# Fitting a Helical Minibinder to 3-Dehydroquinate Dehydratase

A protein surface that mixes small alanines and bulky nonpolar groups with charged and polar side chains poses a problem of both shape and solvation. A binder must cover the uneven nonpolar patches without cutting polar groups off from water or hydrogen-bond partners. The largely helical site considered here, on 3-dehydroquinate dehydratase from Pseudoramibacter alactolyticus, is such a surface.

Target sequence: MNKKPTIQAHAFALCVPVAPTDSKSFHTQIARARSAHPDFIEWRRDAWPAITLSEQADCLTAFQADGLIFTHRAEAEGGAHPTSLDIRLKAIDAAVQSGACAYIDLEAATPPDVLADVRTALRHRRTGLILSYHDFHATPASNDLRQKLAQMAEQEPDIIKIAVTARSPKDVARAAGVVAAFSETTAQPVIFVMMGAAGTIVRVAPECFGGSLTFAALSAAETTAPGQLSPAALMALRRQLQL

Starting minibinder, 94 residues: HDDDDDDDDDDDDDEDDEVLEEIIRIIKKILKLLEKLLKNQDGDDFDKFIKEMKKLFKELREKLREQVRRDFRNKGNNDDDDDDDEERARKAAS

This is the structural model for those sequences.
Amino acid sequence: MNKKPTIQAHAFALCVPVAPTDSKSFHTQIARARSAHPDFIEWRRDAWPAITLSEQADCLTAFQADGLIFTHRAEAEGGAHPTSLDIRLKAIDAAVQSGACAYIDLEAATPPDVLADVRTALRHRRTGLILSYHDFHATPASNDLRQKLAQMAEQEPDIIKIAVTARSPKDVARAAGVVAAFSETTAQPVIFVMMGAAGTIVRVAPECFGGSLTFAALSAAETTAPGQLSPAALMALRRQLQL
Amino acid sequence: HDDDDDDDDDDDDDEDDEVLEEIIRIIKKILKLLEKLLKNQDGDDFDKFIKEMKKLFKELREKLREQVRRDFRNKGNNDDDDDDDEERARKAAS
């Protein structure tokens, strides 16, 4: 039986995101991502608005049905271009029907009726739903974060993803306490990301905070940016730390 | 390096605040060590930083577990003024 990889609660997975803008960058970025031997590759499909569904189908054949997170990110939560939900859902539906996706990602702001329809469409498929929320400016207050996580859990996704911005170690400690407690009560694995230099500790060891997956960027320029690590540096550090 | 720059003078209303302050101190130490490791990847200092970091991650896990257990178990004999856990459980059941 051919099974797609799954994100496991209280375990660690490495995801390399790629955001190609054309066919050449797609193949280049995928080859670079594979050289890092990640558990998952995230295709930020929103970076390539001109792609046709036929071209998307051709690109999806490259993923060998394993380890793909397919994300058409909404502009309101950091997507590269303004694309209506209906158009994003057509692209996502086509990706699901291809059989290549381990997961698709939809934002928690997606209307609940749409989320219910997506879950119904996935019910007998090997593709899971990641429900995601992003705050690019701050770490919400602890009670607000608890409420957001509970609201997301009510939508019954397969994976809950929270990505917030750490402006200090205090932000990390507050969010970590909330997420760690939440991860003990929920069946869904959690993806916990803290953007910013203070969030590096969460990227290195998400499982210490109740998270199950981290993203590591491919760009050489990002090795000098605070809070970001290349996949190779991240995995080497984790091996040294025996994580 | 300034070892005396700490936050141990707060008189928090609640044991969770004291555990939280310990978690903050551990995170600060780990972040400082991560910065040093990323800048200097060889020599005797590298092995020292790795060893210290392993210890700090172990302490961090223990402190986070302590905070989580207090959040869930309540201290038994006092009323937890934080209704968030009950509200979350009620919403998750819906």

All structures and binding outcomes below are computed predictions, not laboratory measurements.

Two binder helices meet the target. Helix 1 lays leucines and isoleucines across target Pro169, Ala173 and Ile201, reaching as far as Leu229. Helix 2 runs from target Gln240 and Leu241, past Cys208 and Phe209, to Glu184. Each design makes one substitution in the working design, the best so far. Throughout, residues numbered below 100 belong to the binder, and the rest to the target.

## Helix 3 and the Gln240 edge

Modeling suggests that, upon Arg88→Glu, the binder retains about the same affinity. This helix 3 position has no lasting contact with the target in either form, which may explain why reversing its charge matters so little. The starting sequence remains the working design.

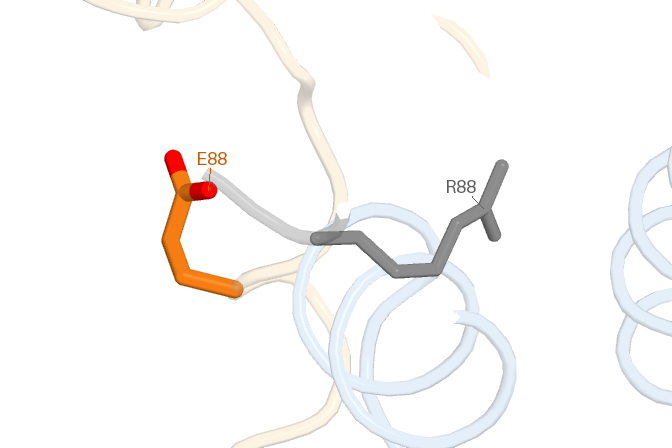
Arg88→Glu, with the old binder laid onto the new pose, shows the old side chain in gray and the new in orange; target residues, blue in close-ups, are too distant to appear. The close-ups each come from a single predicted structure, whose polar contacts are dashed; only those that persist from model to model count as bonds in the text.

Carrying Lys54→Arg, the binder is predicted to bind better than the working design. On helix 2, lysine lies against target Leu241 and Gln242 and hydrogen-bonds to the latter. Arginine keeps both neighbors but bonds to the backbone of Gln240 instead. Its long side chain and guanidinium donors plausibly suit a backbone carbonyl at this distance. The binder shifts, and its Ile24 leaves target Ala173. Arg54 is carried forward.

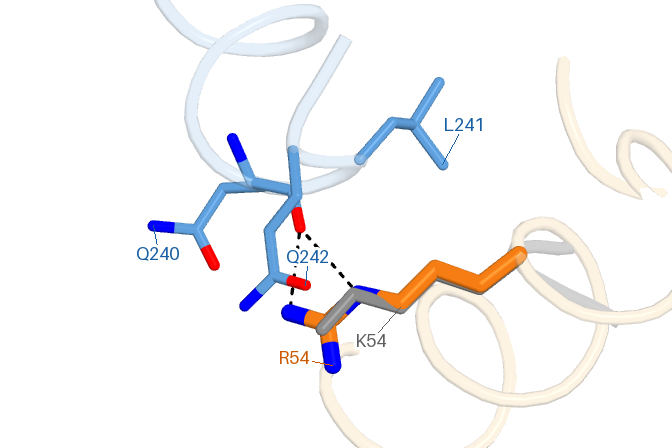
Lys54→Arg is shown beside target Gln240, Leu241 and Gln242.

## The central patch and its border

The Ile27→Leu design has an estimated affinity close to that of the working design. Isoleucine, on helix 1, touches target Pro169, Val172, Ala173 and Ile201. Leucine keeps Val172 and Ala173 but trades the others for Phe209, while binder Leu31 loses Ile201 in the altered pose. One nonpolar arrangement apparently serves about as well as the other. Ile27 stays.

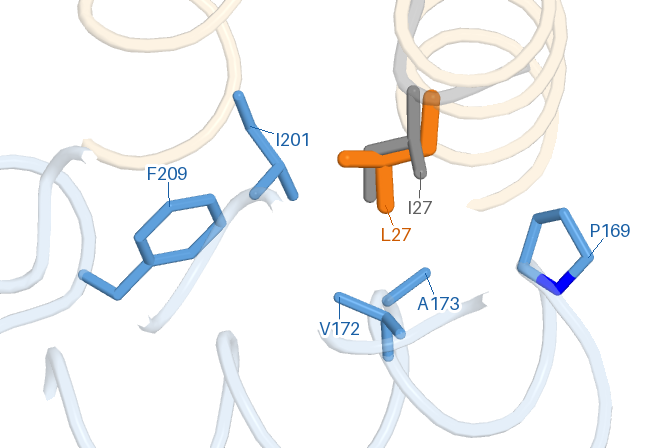
Ile27→Leu is shown with target Pro169, Val172, Ala173, Ile201 and Phe209.

For Arg54→Gln, the prediction is that binding deteriorates. The binder moves, and glutamine preserves the hydrogen bond to the Gln240 backbone and the contact with Leu241, but no longer meets Gln242. That hydrogen bond alone therefore seems insufficient, and arginine's reach or charge probably contributes too. Arg54 is retained.

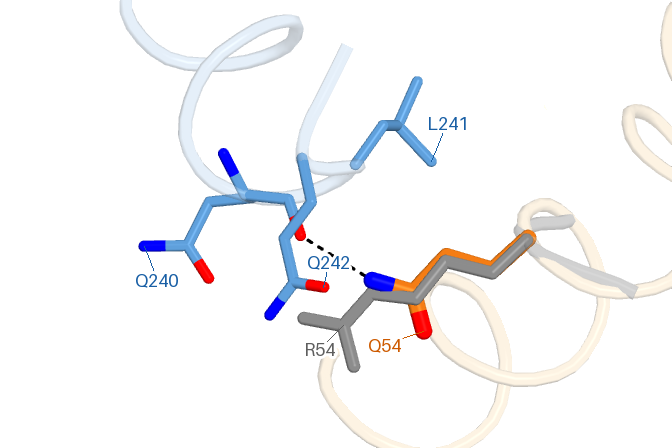
Arg54→Gln is shown beside target Gln240, Leu241 and Gln242.

Under Leu60→His, interaction with the target is expected to be strongly disfavored. Leucine, on helix 2, rests against target Phe209. With histidine, the binder cannot be placed reliably, so its new contacts are unknown. A polar imidazole may be more costly to bury here than leucine's hydrocarbon. Leu60 stays.

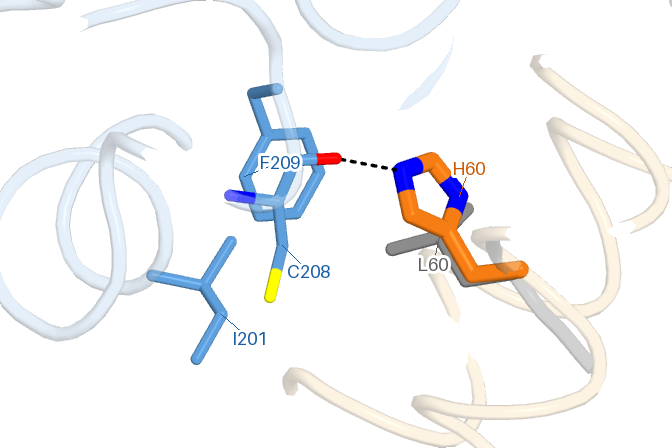
Leu60→His is shown with target Ile201, Cys208 and Phe209.

Arg54→Asn is classed, by prediction, as greatly affinity-reducing. In the shifted complex, asparagine touches only Leu241, giving up both Gln242 and the bond to the Gln240 backbone. It carries the same amide as glutamine on a chain one methylene shorter, so its larger loss suggests that reach matters. The working design keeps arginine.

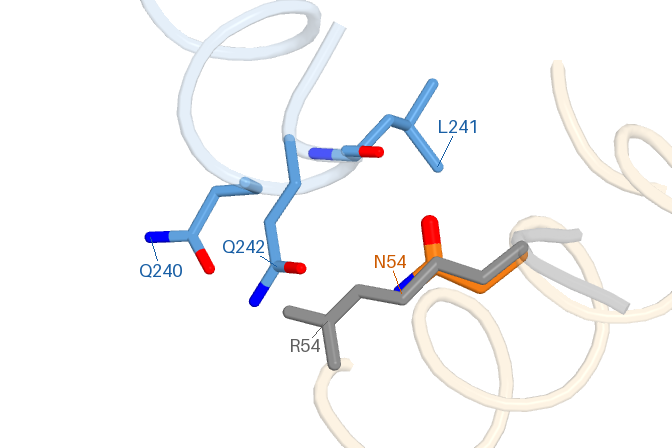
Arg54→Asn is shown beside target Gln240, Leu241 and Gln242.

Modeling suggests that, upon Ile50→Asn, the binder loses affinity. Isoleucine, a helical turn before Arg54, sits against target Gln240 and Leu241, whereas asparagine only grazes them. The pose changes, and binder Ile27 parts from target Ile201. A smaller, polar side chain probably covers this surface less well, and the substitution is dropped.

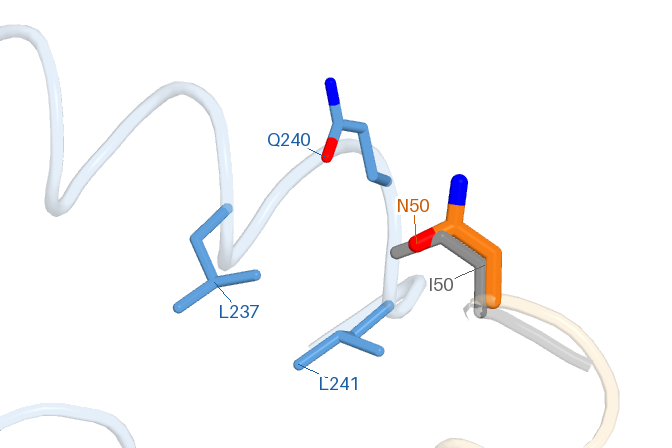
Ile50→Asn is shown with target Leu237, Gln240 and Leu241.

Carrying Phe57→Lys, the binder is severely impaired in predicted binding. Phenylalanine projects from helix 2 onto target Ile201, Ala205 and Cys208, a largely nonpolar group. The lysine design yields no trustworthy arrangement of the complex. A likely reason is that it removes a broad ring and introduces a charge that these neighbors cannot compensate. Phe57 stays.

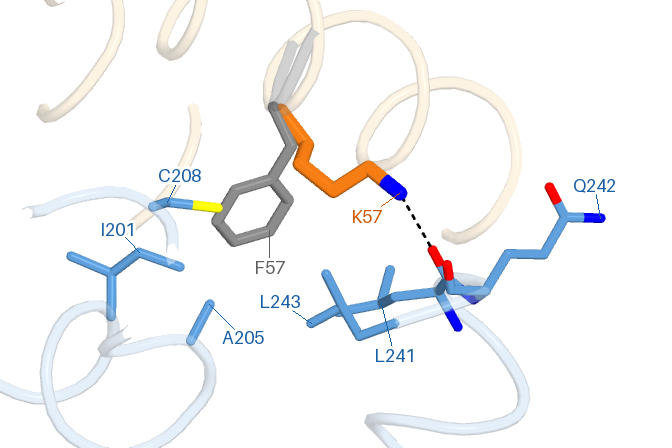
Phe57→Lys is shown among target residues including Ile201, Ala205, Cys208 and Leu241.

## The Ala173 surface and the outlying loop

The Ile23→Met design has an estimated affinity higher than that of the working design. Both side chains contact target Ala173 from helix 1, but the binder settles differently: its Leu64 gains target Ala180, while its Ile50 loses target Leu241. Flexible, unbranched methionine may permit better overall seating, although this exchange of contacts does not establish the cause. Met23 joins Arg54 in the working design.

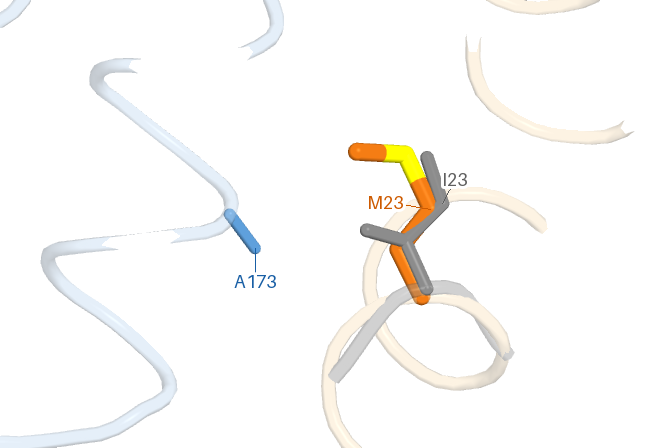
Ile23→Met is shown beside target Ala173.

For Asp82→Leu, computed binding weakens. Neither residue makes steady contact with the target from this binder loop, so the contacts offer no explanation. Replacing a readily hydrated carboxylate with hydrocarbon might affect the binder's own conformation. Asp82 is retained.

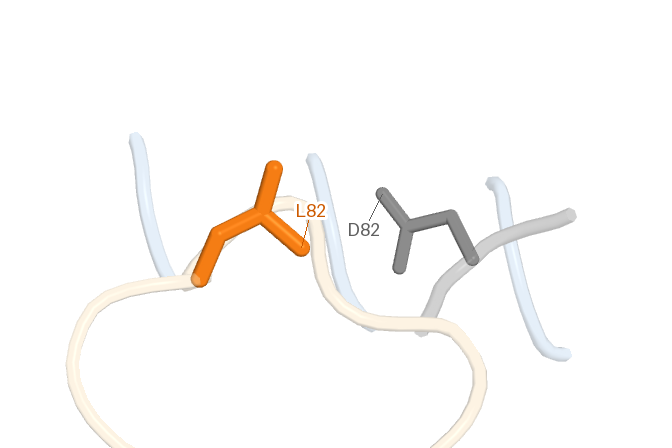
Asp82→Leu is shown with the old binder laid onto the new pose and no target residue near enough to draw.

## Helix 2 from Gln240 to Cys208

Under Arg54→His, interaction is expected to be disfavored. Histidine hydrogen-bonds to the backbone of target Leu241 rather than Gln240, and lacks arginine's packing against Leu241 and Gln242. As with glutamine and asparagine, a shorter, mostly neutral side chain seems unable to supply the full combination of bonding and packing. Arg54 stays.

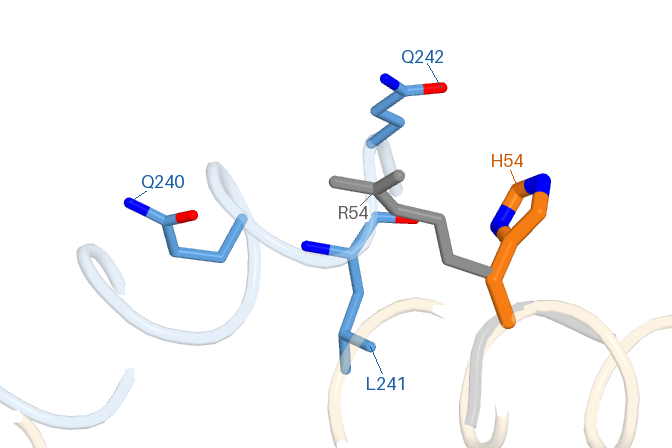
Arg54→His is shown beside target Gln240, Leu241 and Gln242.

Phe57→Thr is predicted to be strongly affinity-reducing. In the working design the ring covers target Ile201 and Ala205, while threonine merely brushes Cys208. As the binder shifts, its Ile27 and Leu31 also lose Ile201. Taken with the lysine result, this suggests that nonpolar bulk at position 57 helps seat both helices. Phenylalanine is kept.

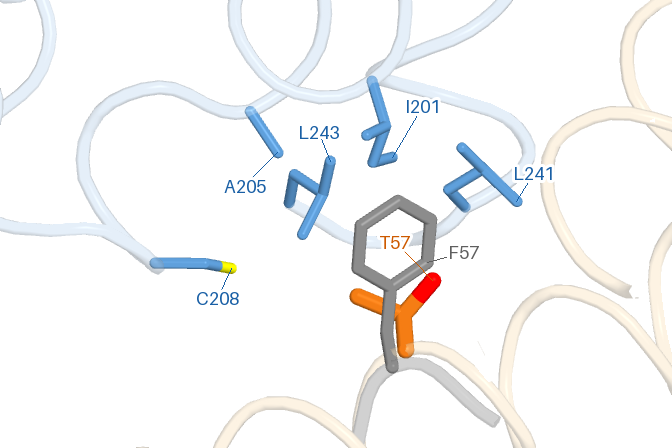
Phe57→Thr is shown among target residues including Ile201, Ala205 and Cys208.

Modeling suggests that, upon Arg61→Gln, the binder suffers a large loss of affinity. Both side chains touch target Cys208, and the changed pose even adds contacts, from binder Leu38 to target Gly227 and from binder Ile50 to target Leu241. These changes do not explain the loss, though arginine's length or charge may matter. Added contacts need not mean a better design, and Arg61 stays.

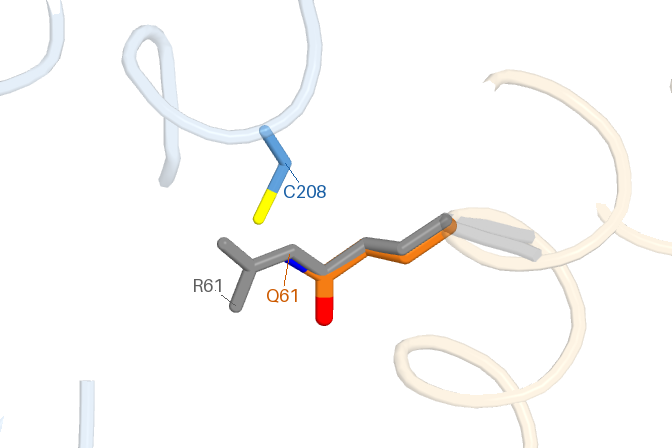
Arg61→Gln is shown beside target Cys208.

## Helix 3 and the Leu229 contact

Carrying Glu86→Asp, the binder is improved in predicted binding. The substitution shortens a helix 3 side chain by one methylene while preserving its negative charge. Neither form engages the target consistently, so the contacts leave the gain unexplained. Asp86 is carried forward.

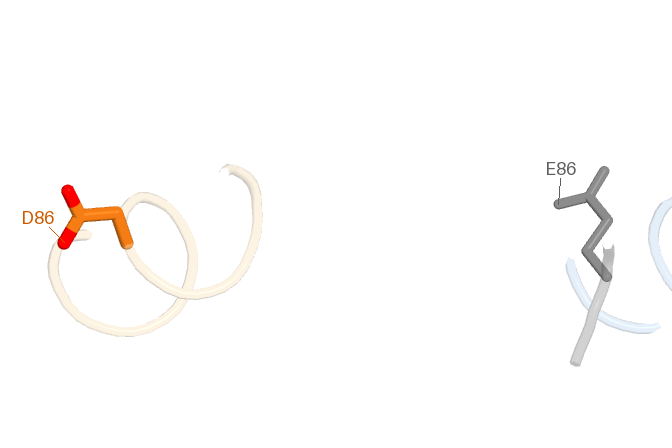
Glu86→Asp is shown with the old binder laid onto the new pose and no target residue within drawing range.

The Leu38→Ile design has an estimated affinity far lower than that of the working design. Both isomers reach from helix 1 to Leu229 in a target loop, but the pose changes. The contact partner is the same, so any explanation is tentative: isoleucine branches closer to the backbone, which may force a less favorable fit. Leu38 is retained.

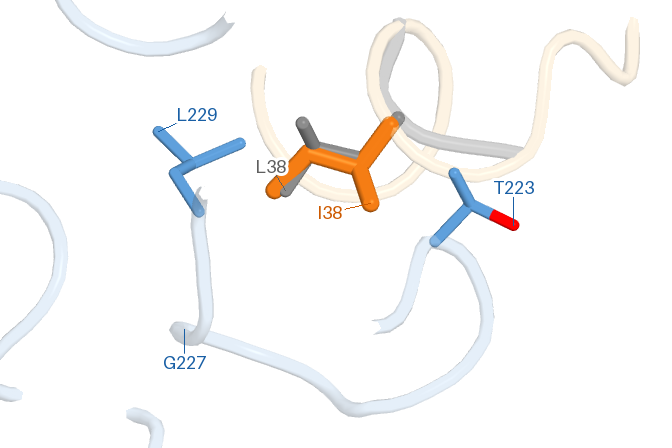
Leu38→Ile is shown with target Thr223, Gly227 and Leu229.

## The interface as a whole

The best design combines Ile23→Met, Lys54→Arg and Glu86→Asp. It is predicted to bind far better than the starting sequence, and its interface is modeled with confidence.

Final sequence: HDDDDDDDDDDDDDEDDEVLEEMIRIIKKILKLLEKLLKNQDGDDFDKFIKEMRKLFKELREKLREQVRRDFRNKGNNDDDDDDDDERARKAAS

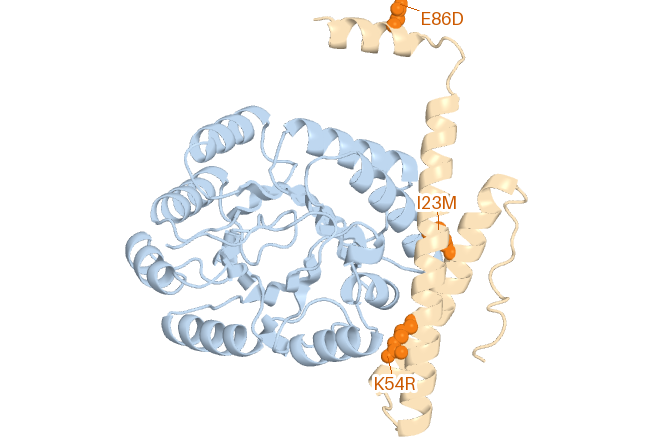
The final complex shows the target in pale blue and the binder in pale orange, with the substituted Met23, Arg54 and Asp86 side chains as orange spheres.

The predictions favor a nonpolar face spread across two helices. Binder Ile27, Ile30, Leu31, Leu34 and Phe57 gather around target Ile201, while Leu60 and Leu64 cover target Phe209. Among the residues compared, position 57 does best with a large aromatic ring, and positions 50 and 60 with aliphatic side chains. The polar or charged replacements tried at these sites are best avoided. Shape also counts: position 27 accepts either isoleucine or leucine, but position 38 strongly prefers leucine, and position 23 prefers methionine to isoleucine.

Beside this face, the predictions favor arginine at position 54, where it bonds to the target backbone while lying against Leu241 and Gln242, and at position 61, next to target Cys208. Shorter polar side chains lower predicted affinity at both. Away from the interface, aspartate is favored at positions 82 and 86, for reasons the contacts do not reveal.